Side-chain replacements in an antibody Fv against a TIGR04076 family protein

The target, a TIGR04076 family protein from Clostridia: MKKVSITVLRKQMYEDFAKQFLTDGIQLCDFFELGDRFLYEGGAVMPEGFCPWAWIDIYCSVSGLSAGATHTPWQKRDGVSVVCCTDGIRPVTFLLEAEEE

The starting Fv, with its heavy and light chains each numbered sequentially: VH: DVQLQESGPSLVKPSQTLSLTCSVTGDSPRIPVISWIRKFPGNRLEYMGYVISERTMFYNPSLKSRISITRDTSKNQYYLDLNSVTTEDTATYYCANLSLKYWGQGTLVTVSA VL: DIVLTQSPATLSVTPGNSVSLSCRASQSVEVQLHWYQQKSHESPRLLIKYSSELLSGIPSRFSGSGSGTDFTLSINSVETEDFGMYFCQQDEELPFTFGGGTKLEIK

Co-folded model of the target and the binder:
């Protein structure tokens, strides 16, 4: 089982849906900052300092990469996946990278 | 909080390689992604790139293959190499985290014969 | 690359008056637009992230607004410590880019 690094690539807000559905003044996710990095070391254990809600959203992808899942040819290379949390209006996007053994 | 500090030579001759180090200190359970930015005379800022891993980095296409950004996680240091420099590479060089919230103090590098 | 055009290039103001600085993007950056202050011989200081989110420790006289292509940084009742350069920066797409800056100076 490979370790998997998790890196915050982007935070977004879909302004039109935020205006329609969210309370005025709501900000982008403030739990993560761009470039925050975490390491999954196995055992289904959430990395220290990670968000439990986002962990639920990404764990299957993390576990798959840890077990050697591959996604070529539709992705450019194996051992990588880009995923996001399930917030449909203020998503956070993560880069997952499986380590080489 | 995270503290960043650039170090390296202040004078480099044309055609040589400009090499800078960013030292990262501070208390954080999160390992920052370090970017390099430069400010030219005349106040123009340019984002140079970042490194996440030995396999994942971004380099500004304007720098083509002249740039390399690497890291030594055991020393918590990040390195910028810019080869084949010209006088047009004279600038103040900064390291910063990826969100560009934490910046080093900057180091002026002059490229002159 | 996304070009950010700041206007005016220089803004002269008497302390106590209010000002607005403009940043226009060549294509939509949604809300991925951030504002920095840089004083002489200092590093850039992040003031406002994501168009309107004021950073902790930044005086409430600073505010930001806008989305898409048109963004504004406002300073109510400018103080002498506010003089310096102001830059906008986008992180909607790589490479990240900066505006050319607005110099805020005493009138």
């Amino acid at each position: 089982m490979k370790k998997v690094s998790i890196t915050v690539l982007r935070k977004q807000m879909y302004e039109d849906f935020a205006k329609q559905f969210l309370t005025d003044g709501i900000q982008l996710c403030d739990f993560f900052e761009l470039g925050d990095r975490f390491l999954y070391e196995g055992g289904a254990v959430m990395p220290e300092g990670f968000c439990p809600w986002a962990w639920i959203d990404i764990y299957c992808s993390v576990s798959g990469l840890s077990a050697g899942a591959t996604h070529t040819p539709w992705q450019k290379r194996d051992g990588v996946s880009v995923v996001c949390c399930t917030d449909g209006i203020r998503p956070v996007t993560f880069l997952l990278e499986a380590e080489e053994e | 909080d995270v503290q960043l500090q650039e170090s390296g030579p202040s004078l480099v001759k044309p055609s040589q390689t400009l090499s800078l180090t960013c030292s990262v200190t501070g208390d954080s359970p999160r390992i920052p992604v370090i970017s390099w930015i430069r400010k030219f005379p005349g106040n123009r800022l340019e984002y140079m790139g970042y490194v996440i891993s030995e396999r994942t980095m971004f380099y500004n296409p304007s720098l083509k293959s002249r740039i390399s950004i690497t890291r030594d996680t055991s020393k918590n240091q990040y390195y910028l190499d810019l080869n084949s420099v010209t006088t047009e590479d004279t600038a103040t060089y900064y390291c910063a985290n990826l969100s560009l919230k934490y910046w080093g103090q900057g180091t002026l590098v002059t490229v002159s014969a | 690359d996304i070009v950010l055009t700041q206007s005016p290039a220089t803004l002269s103001v008497t302390p106590g008056n209010s000002v607005s600085l403009s940043c226009r993007a060549s294509q939509s950056v949604e809300v991925q637009l951030h504002w920095y202050q840089q004083k002489s011989h200092e590093s850039p200081r992040l003031l406002i992230k994501y168009s309107s989110e004021l950073l902790s420790g930044i005086p409430s006289r600073f505010s930001g607004s806008g989305s898409g292509t048109d963004f504004t940084l406002s300073i109510n009742s400018v103080e002498t410590e506010d003089f310096g350069m102001y830059f906008c920066q986008q992180d909607e797409e790589l490479p990240f880019t900066f505006g050319g800056g607005t110099k805020l100076e005493i009138k």

All structures and binding outcomes described here were predicted computationally, not measured.

1. The first mutant changed heavy serine 53 to arginine and heavy leucine 98 to valine. In the starting design, the initial baseline, the CDR-H2 serine hydrogen-bonded to target Glu97, and the CDR-H3 leucine rested on target Leu34 and Gly35. The pair was predicted to impair binding severely. No reliable complex emerged, and neither replacement could be singled out.

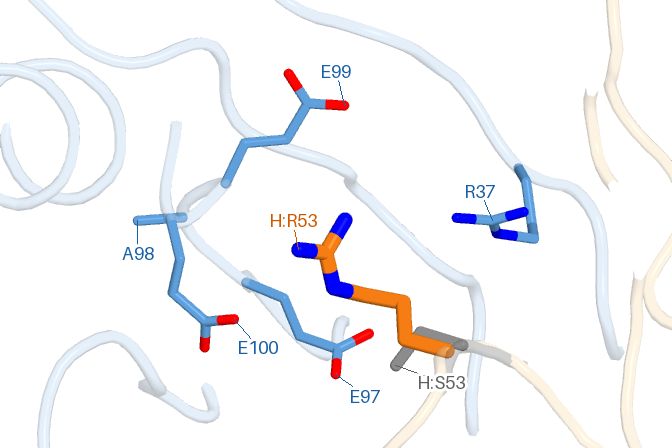
Heavy serine 53 to arginine near target Arg37 and Glu97, with the old side chain gray, the new one orange and target residues blue. Only one of the repeated predictions is pictured each time, with dashes for its possible hydrogen bonds; the text goes by what most predictions agree on, which may be fewer bonds.

2. Light valine 31 to tryptophan, in CDR-L1, accompanied light tyrosine 50 to leucine, in CDR-L2. The valine had grazed target Met13 and Leu28, while the tyrosine lay against target Lys11 and Leu28. These replacements were predicted to impair binding. The tryptophan met target Met13 and Glu15, but the leucine retained only Leu28. Lost packing on Lys11 and lost hydrogen bonds nearby may have outweighed the gains.

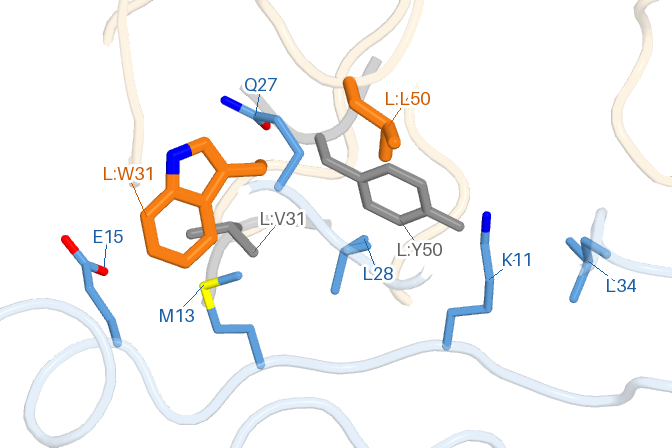
Light valine 31 to tryptophan and tyrosine 50 to leucine, with target Lys11, Met13, Glu15 and Leu28.

3. This mutant combined heavy serine 53 to glycine, heavy serine 99 to glycine, light tyrosine 50 to glutamine and light aspartate 91 to alanine. Heavy Ser53 had bonded to target Glu97 and light Tyr50 had covered target Lys11 and Leu28; the others brushed the target around Leu34. Predicted binding was greatly impaired, with no dependable placement of the Fv. Lost contacts and more flexible loops were both plausible causes.

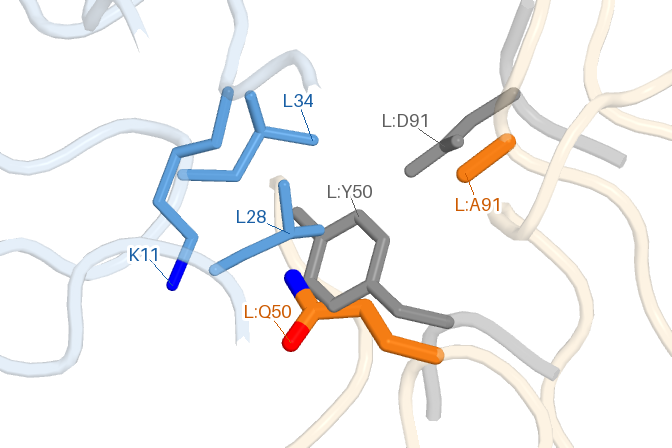
Light tyrosine 50 to glutamine and aspartate 91 to alanine, with target Lys11, Leu28 and Leu34.

4. Heavy serine 53 to tryptophan altered only the residue that hydrogen-bonded to target Glu97 from that position. It was predicted to impair binding. The ring leaned on target Ser5, the Glu97 bond vanished, and neighbouring heavy Ile52 lost its hydrogen bond to target Arg37 and its packing against Leu95. Despite gains at heavy Ser99, the site seemed to prefer a small hydrogen-bond donor.

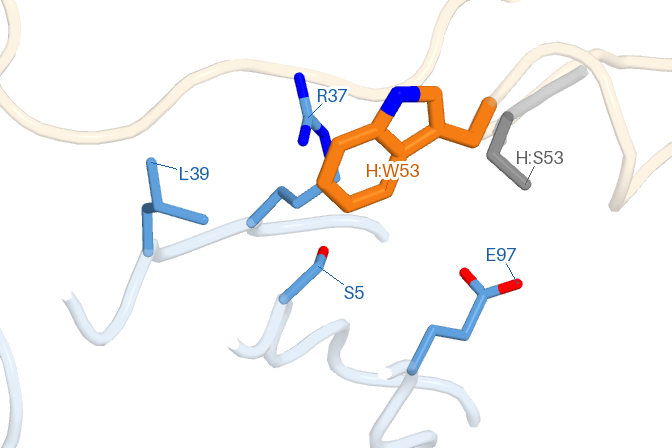
Heavy serine 53 to tryptophan, with target Ser5, Arg37 and Glu97.

5. The heavy chain received arginine 30 to methionine, proline 32 to arginine, leucine 98 to proline and serine 99 to arginine. Heavy Arg30, in CDR-H1, had formed a salt bridge with target Asp36, touched Phe38 and bonded to the backbone of Phe31 and Gly49. The others lay along target Glu33 to Gly35, only the leucine closely. A large impairment of binding was predicted, and the complex was too uncertain to reveal why.

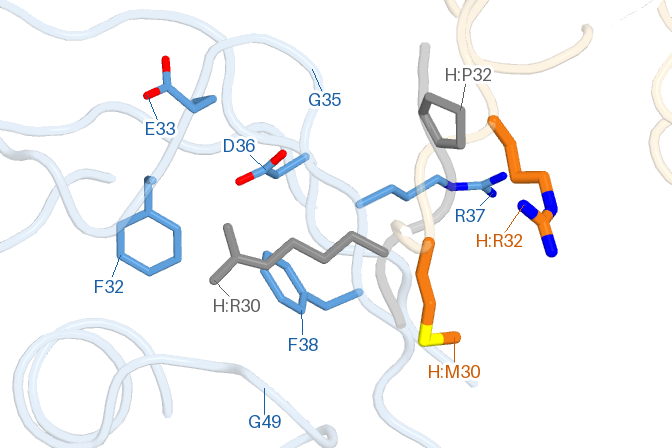
Heavy arginine 30 to methionine and proline 32 to arginine, with target Gly35, Asp36 and Phe38.

6. Light tyrosine 50 to glutamate exchanged the ring lying on target Lys11 and Leu28 for an acid. Predicted binding was essentially unchanged, and the baseline stayed. The glutamate kept the Leu28 contact and formed a salt bridge with Lys11, so charge pairing may have compensated for the missing ring.

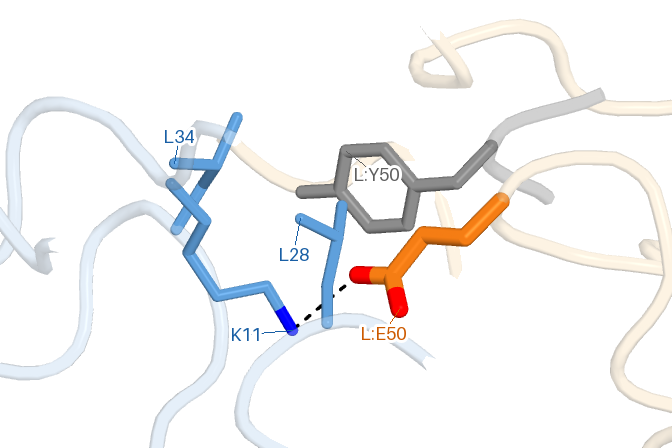
Light tyrosine 50 to glutamate, with target Lys11 and Leu28.

7. Light tyrosine 50 to arginine put a basic residue in place of the same ring, beside target Lys11 and Leu28. This was predicted to impair binding sharply. No trustworthy arrangement was found, but the contrast with glutamate suggested repulsion from Lys11.

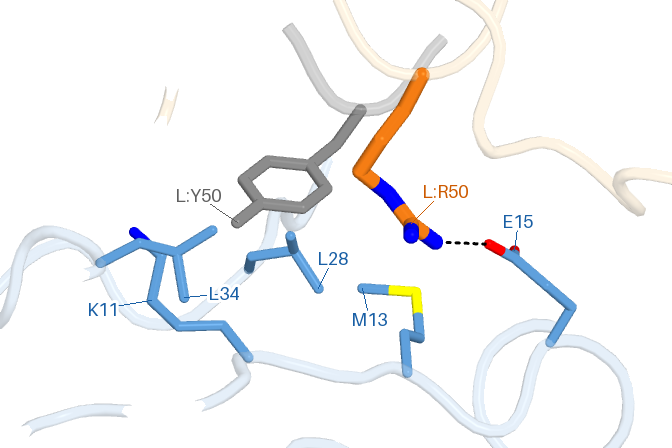
Light tyrosine 50 to arginine, with target Lys11, Met13 and Leu28.

8. Heavy isoleucine 52 to arginine replaced a CDR-H2 residue that nestled among target Thr7, Arg37 and Leu95 and made a backbone hydrogen bond to Arg37. Computed binding was severely impaired, and the new contacts could not be established. A long cation probably suited neither the nonpolar packing nor the charge of Arg37.

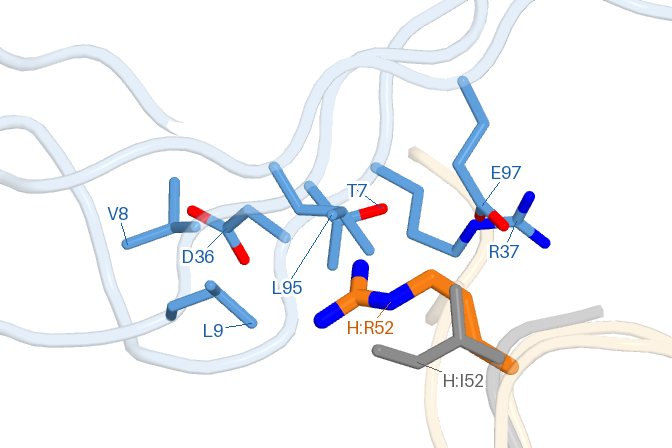
Heavy isoleucine 52 to arginine, laid onto the baseline's pose, with target Thr7, Arg37 and Leu95.

9. Heavy arginine 55 to glycine came with light glutamate 53 to glutamine. The arginine had paired with target Glu100 and made backbone-mediated bonds with Ala98 and the similarly charged Arg77. The glutamate had touched target Gln27 and bonded to the Leu28 backbone. Binding was predicted to stay about level, and neither replacement was adopted here. Glycine kept the Arg77 bond, and glutamine preserved its predecessor's contacts. Relief of repulsion, or a new salt bridge from light Lys49 to target Asp30, perhaps offset the loss of Glu100.

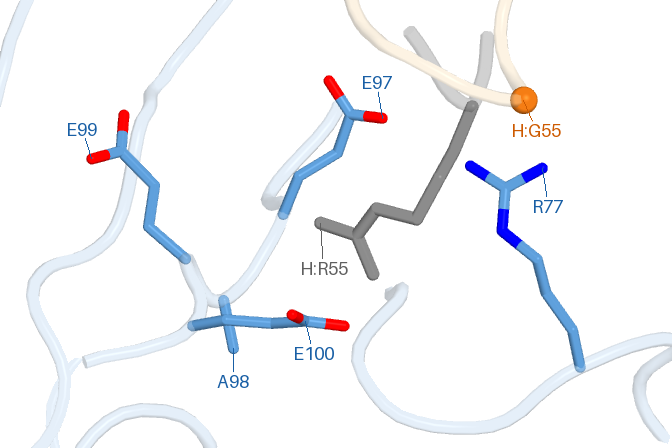
Heavy arginine 55 to glycine, with target Arg77, Ala98 and Glu100.

10. Heavy arginine 30 to glycine, serine 53 to lysine and arginine 55 to leucine were joined by light tyrosine 50 to aspartate. The old residues' target partners included Asp36, Glu97, Glu100 and Lys11, respectively. The combination was predicted to impair binding. Heavy Lys53 and light Asp50 formed salt bridges with target Glu99 and Lys11, but heavy Gly30 made no lasting contact and heavy Ile52 loosened its hold. The new charge pairs apparently could not cover the losses.

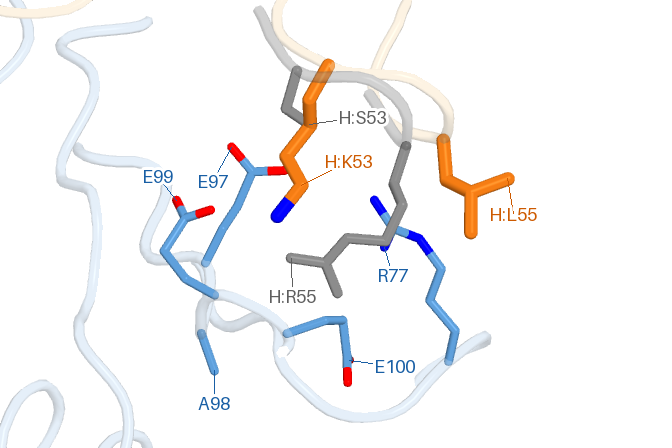
Heavy arginine 55 to leucine and serine 53 to lysine, with target Arg77, Glu97, Glu99 and Glu100.

11. Heavy arginine 30 to leucine and heavy leucine 98 to histidine altered the polar network around target Asp36 and the packing on target Leu34 and Gly35. Little change in binding was predicted, so the baseline stood. Heavy Leu30 settled against target Arg37 and Phe38, and the histidine kept the old leucine's partners. Nonpolar contact therefore seemed able to stand in for the arginine's network.

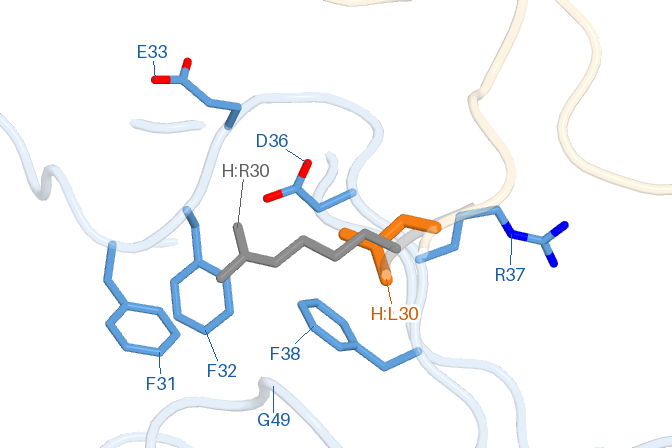
Heavy arginine 30 to leucine, with target Asp36, Arg37 and Phe38.

12. Heavy arginine 30 to tyrosine was made alone, at the residue that engaged target Phe31, Asp36, Phe38 and Gly49. It was predicted to improve binding, and this mutant became the baseline. The ring lay across target Arg37, Phe38 and Leu39. Broad aromatic packing was probably worth more here than the salt bridge and hydrogen bonds, which must compete with water.

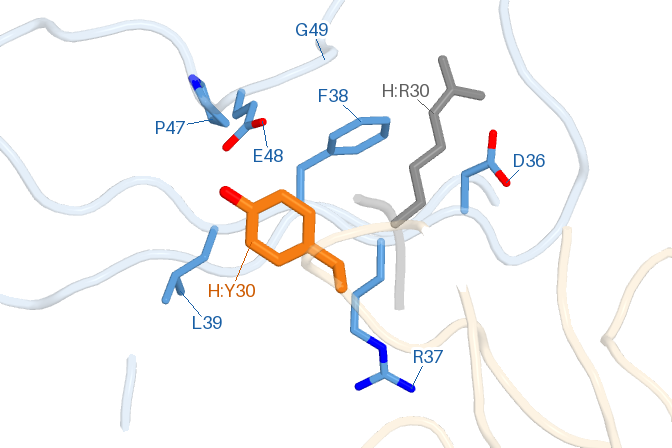
Heavy arginine 30 to tyrosine, with target Asp36, Arg37, Phe38 and Leu39.

13. Heavy tyrosine 30 to histidine and isoleucine 31 to glycine were combined with light glutamate 30 to glycine and glutamate 53 to glutamine. The tyrosine had covered target Arg37 to Leu39, and the isoleucine had made a backbone bond to Arg37. Light Glu30 sat near target Glu15, and light Glu53 contacted target Gln27 and Leu28. Predicted binding improved, and the whole set was carried forward. Histidine preserved the ring's contacts, the glycines only skimmed the target, and glutamine retained Gln27 alone. Removing an acid beside Glu15 may have helped, although no replacement was isolated.

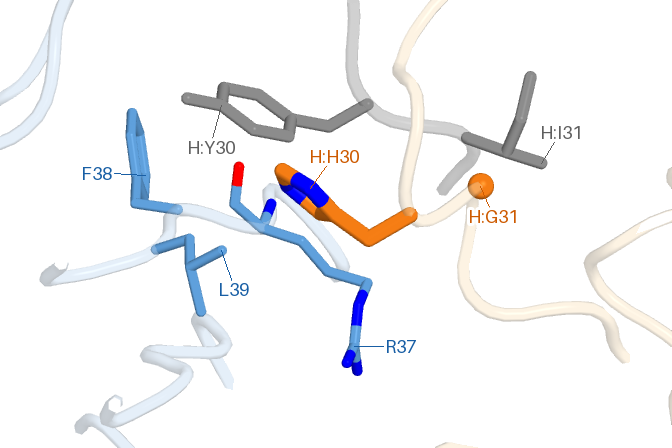
Heavy tyrosine 30 to histidine and isoleucine 31 to glycine, with the old binder laid onto the new pose beside target Arg37, Phe38 and Leu39.

14. Light glutamine 32 to asparagine was paired with light serine 51 to alanine. The CDR-L1 glutamine had hydrogen-bonded to the backbone of target Lys11, whereas the CDR-L2 serine had no persistent target partner. Together they were predicted to improve binding, and both entered the baseline. Asparagine kept the bond and light Glu92 gained one to target Gln12, while heavy His30 left target Phe38. The shorter amide might have seated the light chain better, but the alanine could also have contributed.

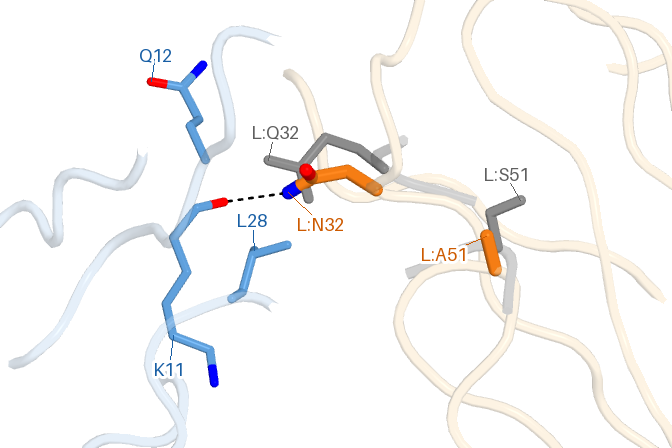
Light glutamine 32 to asparagine and serine 51 to alanine, with target Lys11, Gln12 and Leu28.

15. Heavy serine 53 to isoleucine, arginine 55 to proline and threonine 56 to isoleucine came with light leucine 94 to glutamine. The serine and threonine had bonded to target Glu97, the arginine and threonine to target Arg77, and the leucine had just reached target Arg10. This mutant was predicted to impair binding greatly. Heavy Ile53, Pro55 and Ile56 merely rested on target Arg37, Arg77 and Leu95, respectively, and light Gln94 had no stable contact. Stripping CDR-H2 of its hydrogen bonds to charged partners was the likeliest cause.

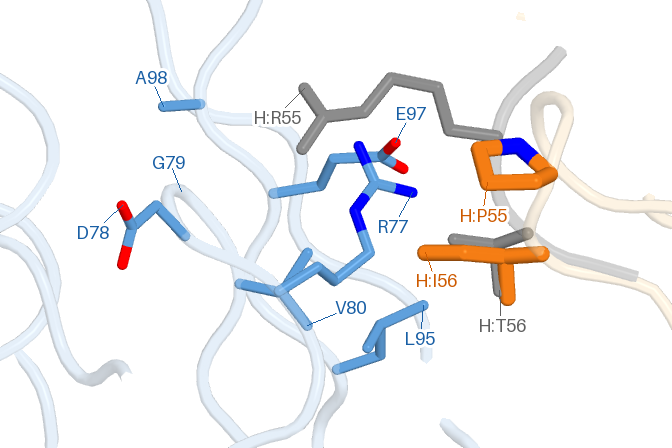
Heavy threonine 56 to isoleucine and arginine 55 to proline, with target Arg77, Leu95 and Glu97.

16. Light asparagine 32 to isoleucine and light leucine 94 to isoleucine changed the amide bonded to the target Lys11 backbone and a CDR-L3 residue grazing target Arg10. The prediction was impaired binding. Light Ile94 remained marginal, while light Ile32 traded the hydrogen bond for contact with target Leu28. An exposed backbone group was presumably better served by a polar partner.

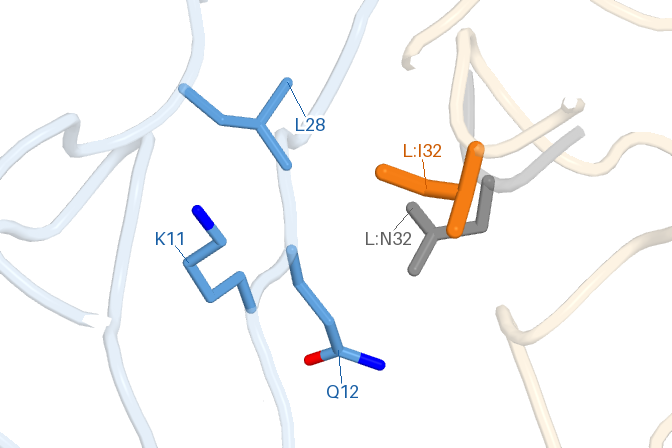
Light asparagine 32 to isoleucine, with target Lys11, Gln12 and Leu28.

The best design overall was mutant 14, predicted to bind far better than the start, with a confidently modelled interface. It carried heavy His30 and Gly31 and light Gly30, Asn32, Ala51 and Gln53.

Its sequence: VH: DVQLQESGPSLVKPSQTLSLTCSVTGDSPHGPVISWIRKFPGNRLEYMGYVISERTMFYNPSLKSRISITRDTSKNQYYLDLNSVTTEDTATYYCANLSLKYWGQGTLVTVSA VL: DIVLTQSPATLSVTPGNSVSLSCRASQSVGVNLHWYQQKSHESPRLLIKYASQLLSGIPSRFSGSGSGTDFTLSINSVETEDFGMYFCQQDEELPFTFGGGTKLEIK

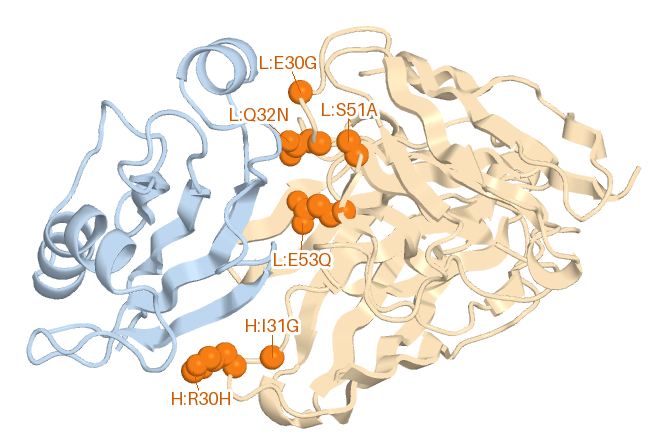
The final complex, with the target pale blue, the binder pale orange and side chains that differ from the start as orange spheres.

On the heavy chain, the predictions favored a ring at position 30, lying on target Arg37 and Leu39, and a hydrophobic residue at 52 against target Thr7 and Leu95. They favored small hydroxyl side chains at 53 and 56 for target Glu97, although 56 was never varied alone. Heavy Leu98 supplied packing on target Leu34 and Gly35, while the side chain of heavy Arg55 appeared dispensable.

On the light chain, they favored an amide at 32 for the backbone of target Lys11, tyrosine or glutamate at 50 beside that lysine, and possibly no acid at 30 near target Glu15. They argued against arginine at heavy 52 or light 50, where the target was already positive, against bulk at heavy 53, and against exchanging the hydrogen bonds of CDR-H2 or light 32 for hydrophobic contact.